Interviewer: Which surface does the binder cover? The target is the protein component of ribonuclease P.

Target: MRAYDSLRGRREFALVLRRGRKADAGGLTVFAFQAPRAPRRCKVGFILTKKVGNAVERNRFRRRCKCIFDQADTGERGHWYVVHATPPAIGLRFAPLRAALLSAVERSSKRALKTVLPSGST

Starting binder: SEEDEEFEEQLDKLFDLIERFRDQGGDTDPDVSDERFDKLIEILMDFLERNADMVDIDDEEEE

Designer: A hydrophobic patch including Phe13, Leu17 and Ile47, ringed by arginines and lysines. The acidic binder covers it with two helices and a short strand. All structures and binding outcomes here are computed, not measured.

Interviewer: Can the Asp34→Glu mutant out-bind the starting binder?

Designer: No, a tie is predicted, so the parent sequence, our best so far, stays. The longer side chain gains a salt bridge to target Arg18, but the pose shifts and binder Arg22 loses a hydrogen bond.

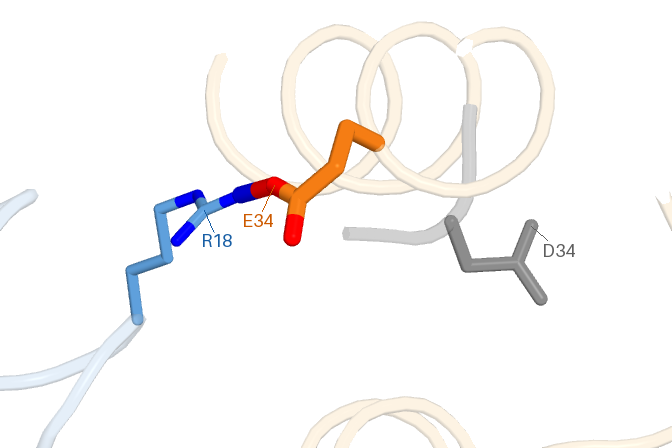
Asp34→Glu near target Arg18, with the old side chain gray, the new one orange and target residues blue. The close-ups each come from a single predicted structure, whose polar contacts are dashed; the text follows the consensus of the predictions, so the two can differ.

Interviewer: What affinity change is expected from Phe37→Val with Met54→Leu?

Designer: A predicted increase, and both are kept. Val37 touches target Arg18 as phenylalanine did. Loop residue 54, formerly just grazing the target, now forms a backbone hydrogen bond with its Lys50. Neither mutation can be credited alone.

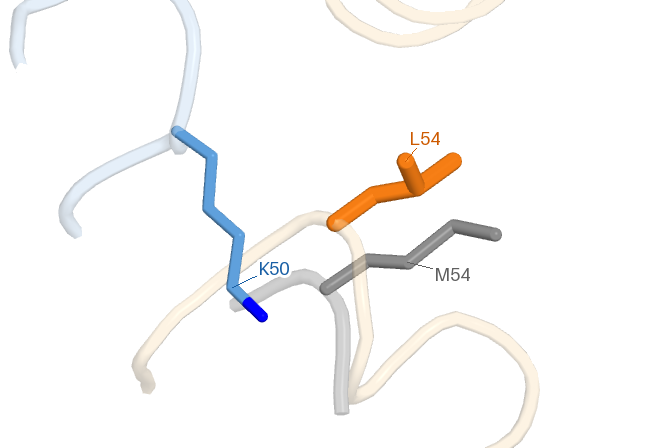
Met54→Leu with target Lys50.

Interviewer: If we introduced Glu8→Trp and Asp56→Tyr, should binding improve?

Designer: No, expect no meaningful change; the parent stays. Trp8 covers more target surface but loses the hydrogen bond to Thr49. Tyr56 trades salt bridges to target Arg58 and Arg62 for contact with Arg8 and Gly9. The pose shifts, and gains may offset losses.

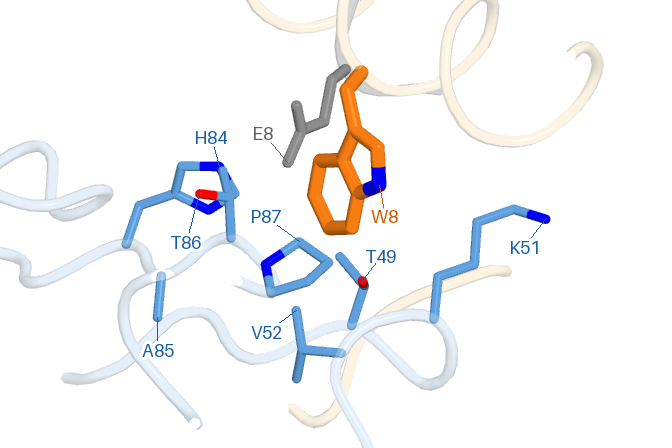
Glu8→Trp near target Thr49, Lys51 and Thr86, with the old binder overlaid on the new pose.

Interviewer: Can a mutant with Glu5→Tyr, Glu42→Phe and Glu60→Gln beat the parent sequence?

Designer: No, it is predicted to fall short, without a reliable placement, and is dropped. These glutamates only brush target Lys51, Arg10 and Lys66, respectively, but removing their charges may weaken attraction to this basic surface.

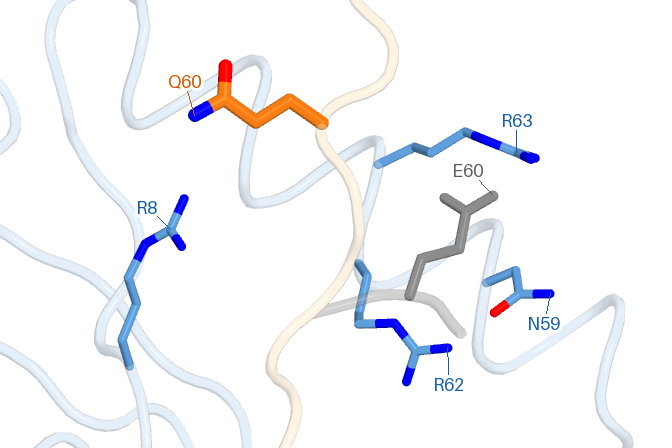
Glu60→Gln overlaid on the earlier pose, near target Arg8, Arg62 and Arg63.

Interviewer: What should Asp59→Tyr do to affinity?

Designer: An increase is predicted, making this the new parent. The parent's aspartate has no lasting contact, whereas tyrosine lies against target Leu7, Gly9, Arg10 and Phe13. Binder Glu60 also gains backbone hydrogen bonds to Leu7 and Gly9. The ring probably anchors this loop.

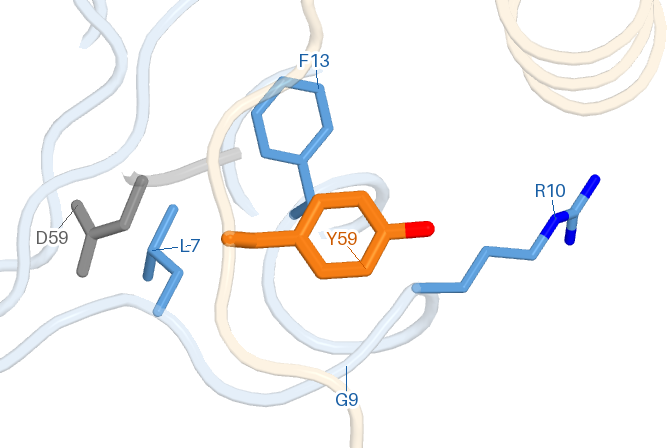
Asp59→Tyr with target Leu7, Gly9, Arg10 and Phe13, the old binder overlaid on the new pose.

Interviewer: Should we expect Met45→Glu to improve the binder?

Designer: No, expect a steep decline, so methionine stays. From the second helix, it rests against target Arg10, Phe13 and Ala14. The mutant has no dependable pose, plausibly because a charge suits this largely nonpolar spot poorly.

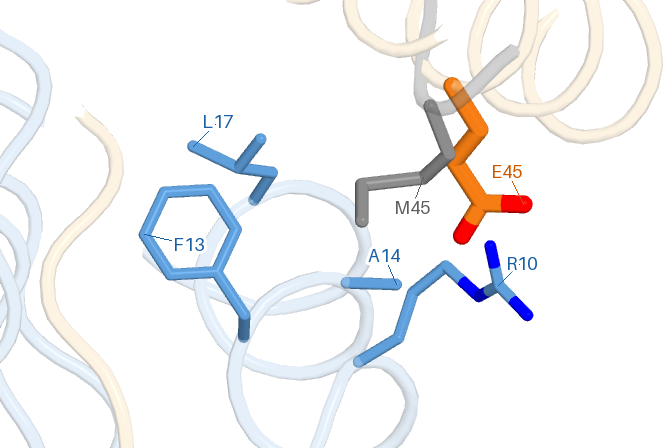
Met45→Glu with target Arg10, Phe13, Ala14 and Leu17.

Interviewer: Can Asp38→Glu, Val55→Phe and Asp56→Asn together outdo the parent?

Designer: No, binding is predicted to weaken, and they are discarded. Glu38 keeps the salt bridge to target Arg18. Phe55 meets target Phe13 and Ile47, where valine met Thr49. Asn56 loses the bridges to target Arg58 and Arg62 and the backbone bond to Leu48. Disturbing the strand is a plausible cause.

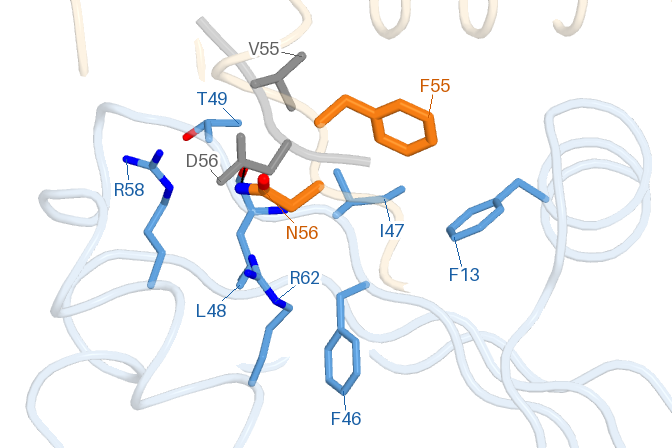
Asp56→Asn and Val55→Phe with target Phe13, Ile47, Leu48, Thr49, Arg58 and Arg62.

Interviewer: What change is expected from Met45→Phe, Val55→Ile and Glu62→Leu?

Designer: A large predicted loss of affinity, so none is kept. No trustworthy pose emerges. In the parent, Val55 touches target Thr49, and Glu62 touches Arg8 and Gly9. A rigid ring may not fit where flexible Met45 does, but any of the three could be responsible.

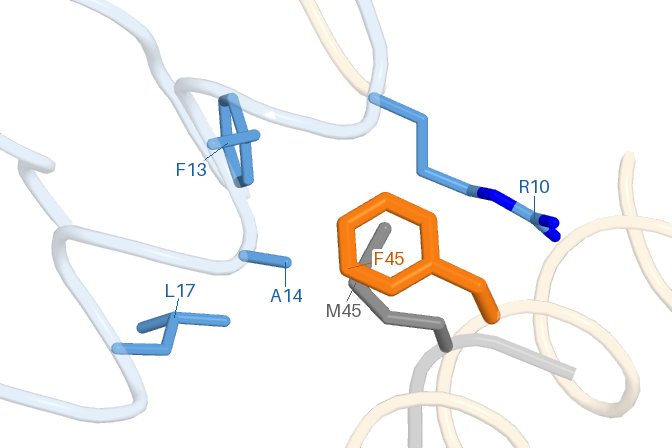
Met45→Phe with target Arg10, Phe13, Ala14 and Leu17.

Interviewer: Would Glu49→Asp with Tyr59→Arg improve binding?

Designer: No, a decline is expected, and the parent stands. Asp49 still pairs with target Arg10 but no longer lies against it. Arg59 loses all the tyrosine's steady contacts and brings positive charge to a positive surface, probably a poor exchange.

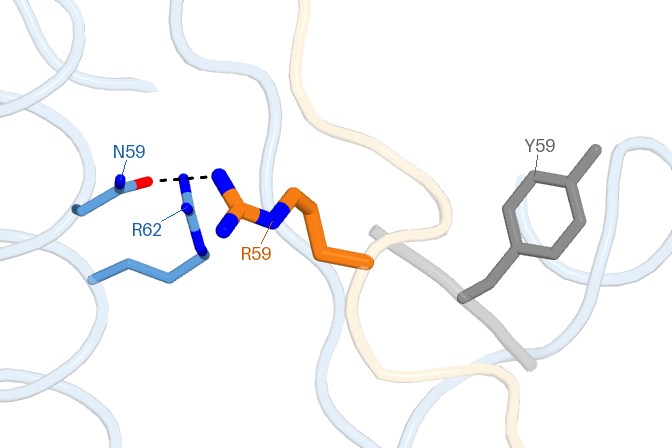
Tyr59→Arg near target Asn59 and Arg62, with the old binder overlaid on the new pose.

Interviewer: Can the Asp56→Glu mutant out-bind the parent?

Designer: Yes, in the prediction, and it becomes the parent. Glutamate preserves the backbone bond to target Leu48 and the bridges to Arg58 and Arg62, while adding close contact with Lys50 and Arg58. Extra reach with the same charge seems to help.

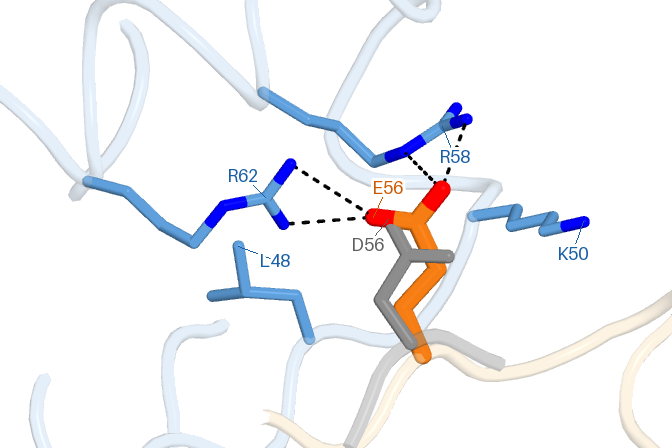
Asp56→Glu with target Leu48, Lys50, Arg58 and Arg62.

Interviewer: How is affinity expected to change with Asp4→Glu, Glu5→Asp and Asp58→Glu?

Designer: It is predicted to rise, and all three carry forward. Residue 4 still touches target Lys51, with which Asp5 now forms a salt bridge. Glu58 keeps its backbone bond to target Phe46 and its bridge to Lys66, adding one to Arg62. Together they may position the same charges better.

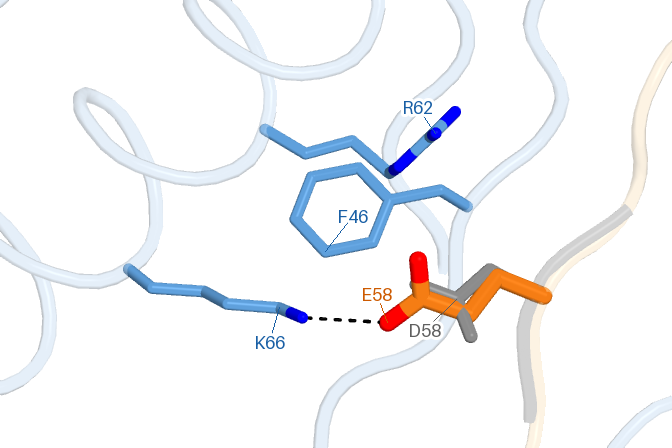
Asp58→Glu with target Phe46, Arg62 and Lys66.

Interviewer: If we introduced Glu8→His, Arg22→Lys and Ile41→Val, should binding improve?

Designer: Yes, improvement is expected, giving a new parent. His8 keeps the hydrogen bond to target Thr49 and adds contact with Lys51 and Thr86. Lys22 bonds to the target backbone at Leu17 and Gly20, without arginine's close approach to the like charges of Arg18 and Arg21. Val41 retains contact with target Leu17 and Arg18. Less repulsion may contribute, though no mutation is isolated.

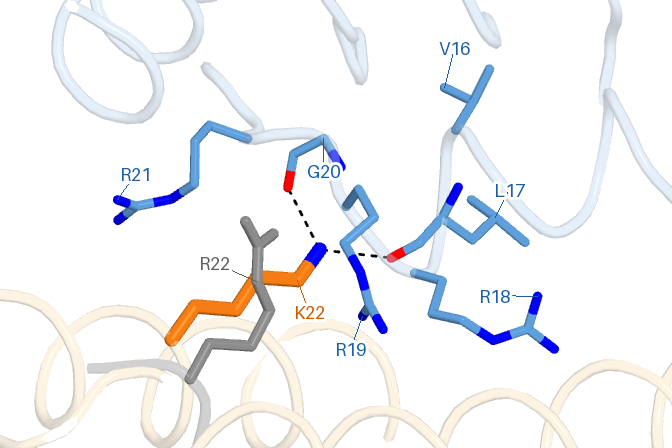
Arg22→Lys beside the target stretch from Val16 to Arg21.

Interviewer: Can Pro30→Glu bind more tightly than that parent?

Designer: No, the prediction is a tie, so proline stays. Neither side chain holds a steady target contact from this spot in the second helix, which may be why the extra charge earns nothing.

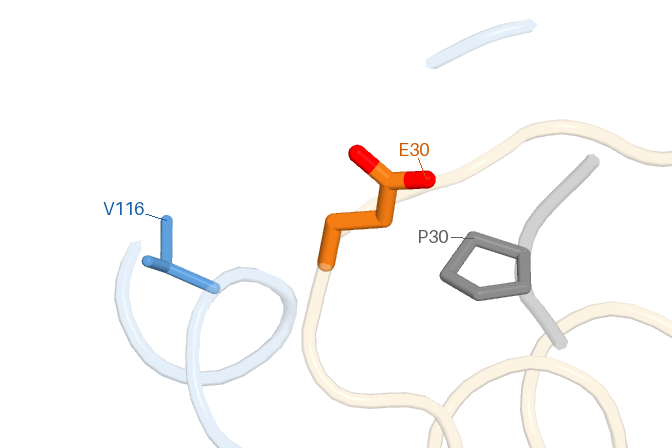
Pro30→Glu near target Val116, with the old binder overlaid on the new pose.

Interviewer: What is the expected effect of Leu44→Tyr on affinity?

Designer: A large predicted decrease, so leucine stays. Both touch target Leu17, but the binder's first helix loses contacts with target Thr49 and Lys51. The bulkier, more polar ring may disturb how the helices sit.

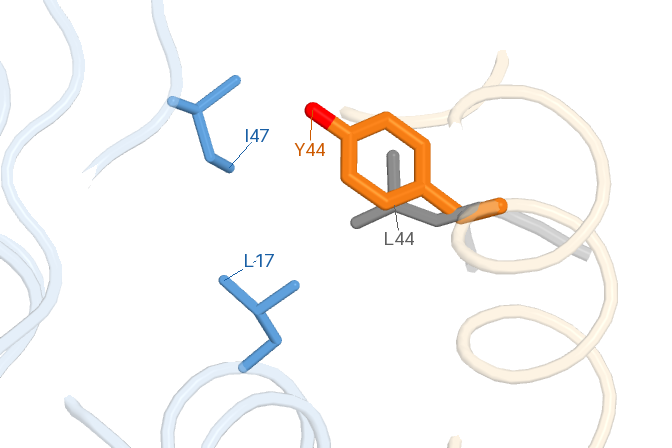
Leu44→Tyr with target Leu17 and Ile47.

Interviewer: Should Ile57→Val with Glu61→Pro improve the binder?

Designer: No, expect much the same binding; neither is kept. The smaller Val57 still touches target Phe13 but loses Ile47. Pro61 skims target Arg8 and Gly9, where glutamate had no lasting contact.

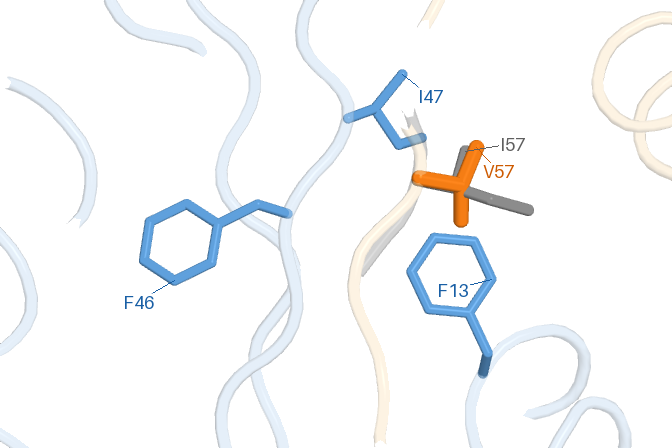
Ile57→Val with target Phe13, Phe46 and Ile47.

Interviewer: Can the Arg36→Met mutant beat the parent?

Designer: No, they are predicted to tie, and the parent stays. Neither residue engages the target steadily, so this positive charge probably matters little.

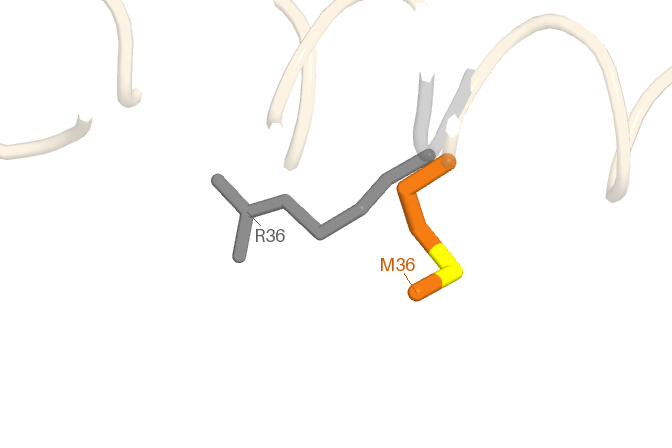
Arg36→Met, with no target residue close enough to draw.

Interviewer: Which design is best overall?

Designer: The parent formed by adding His8, Lys22 and Val41. It has a confidently modelled interface and is predicted to bind far better than the start.

Final binder: SEEEDEFHEQLDKLFDLIERFKDQGGDTDPDVSDERVDKLVEILMDFLERNADLVEIEYEEEE

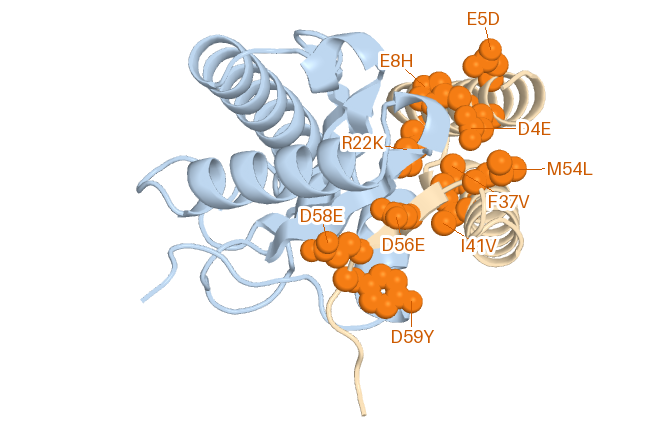
The final complex, target pale blue and binder pale orange, with side chains that differ from the start as orange spheres.

Interviewer: So what does this target want from a binder?

Designer: The predictions favor a snug hydrophobic centre: binder Met45 against target Phe13 and Ala14, Leu44 against Leu17, and Phe15, Leu48 and Ile57 around Ile47. Binder Tyr59 extends that cover toward target Leu7.

They also favor a strand bonded to the target backbone at Phe46 and Leu48, with binder Glu56 and Glu58 reaching target Arg58, Arg62 and Lys66. Around the rim, binder acids at 5, 38 and 49 meet target Lys51, Arg18 and Arg10, while binder His8 hydrogen-bonds to target Thr49.

They argue against a negative charge at binder position 45 or tyrosine at 44 and, less certainly because those mutations came in groups, against stripping rim acids or putting arginine at 59. Substitutions without a steady target partner, as at 30 and 36, bring no predicted gain.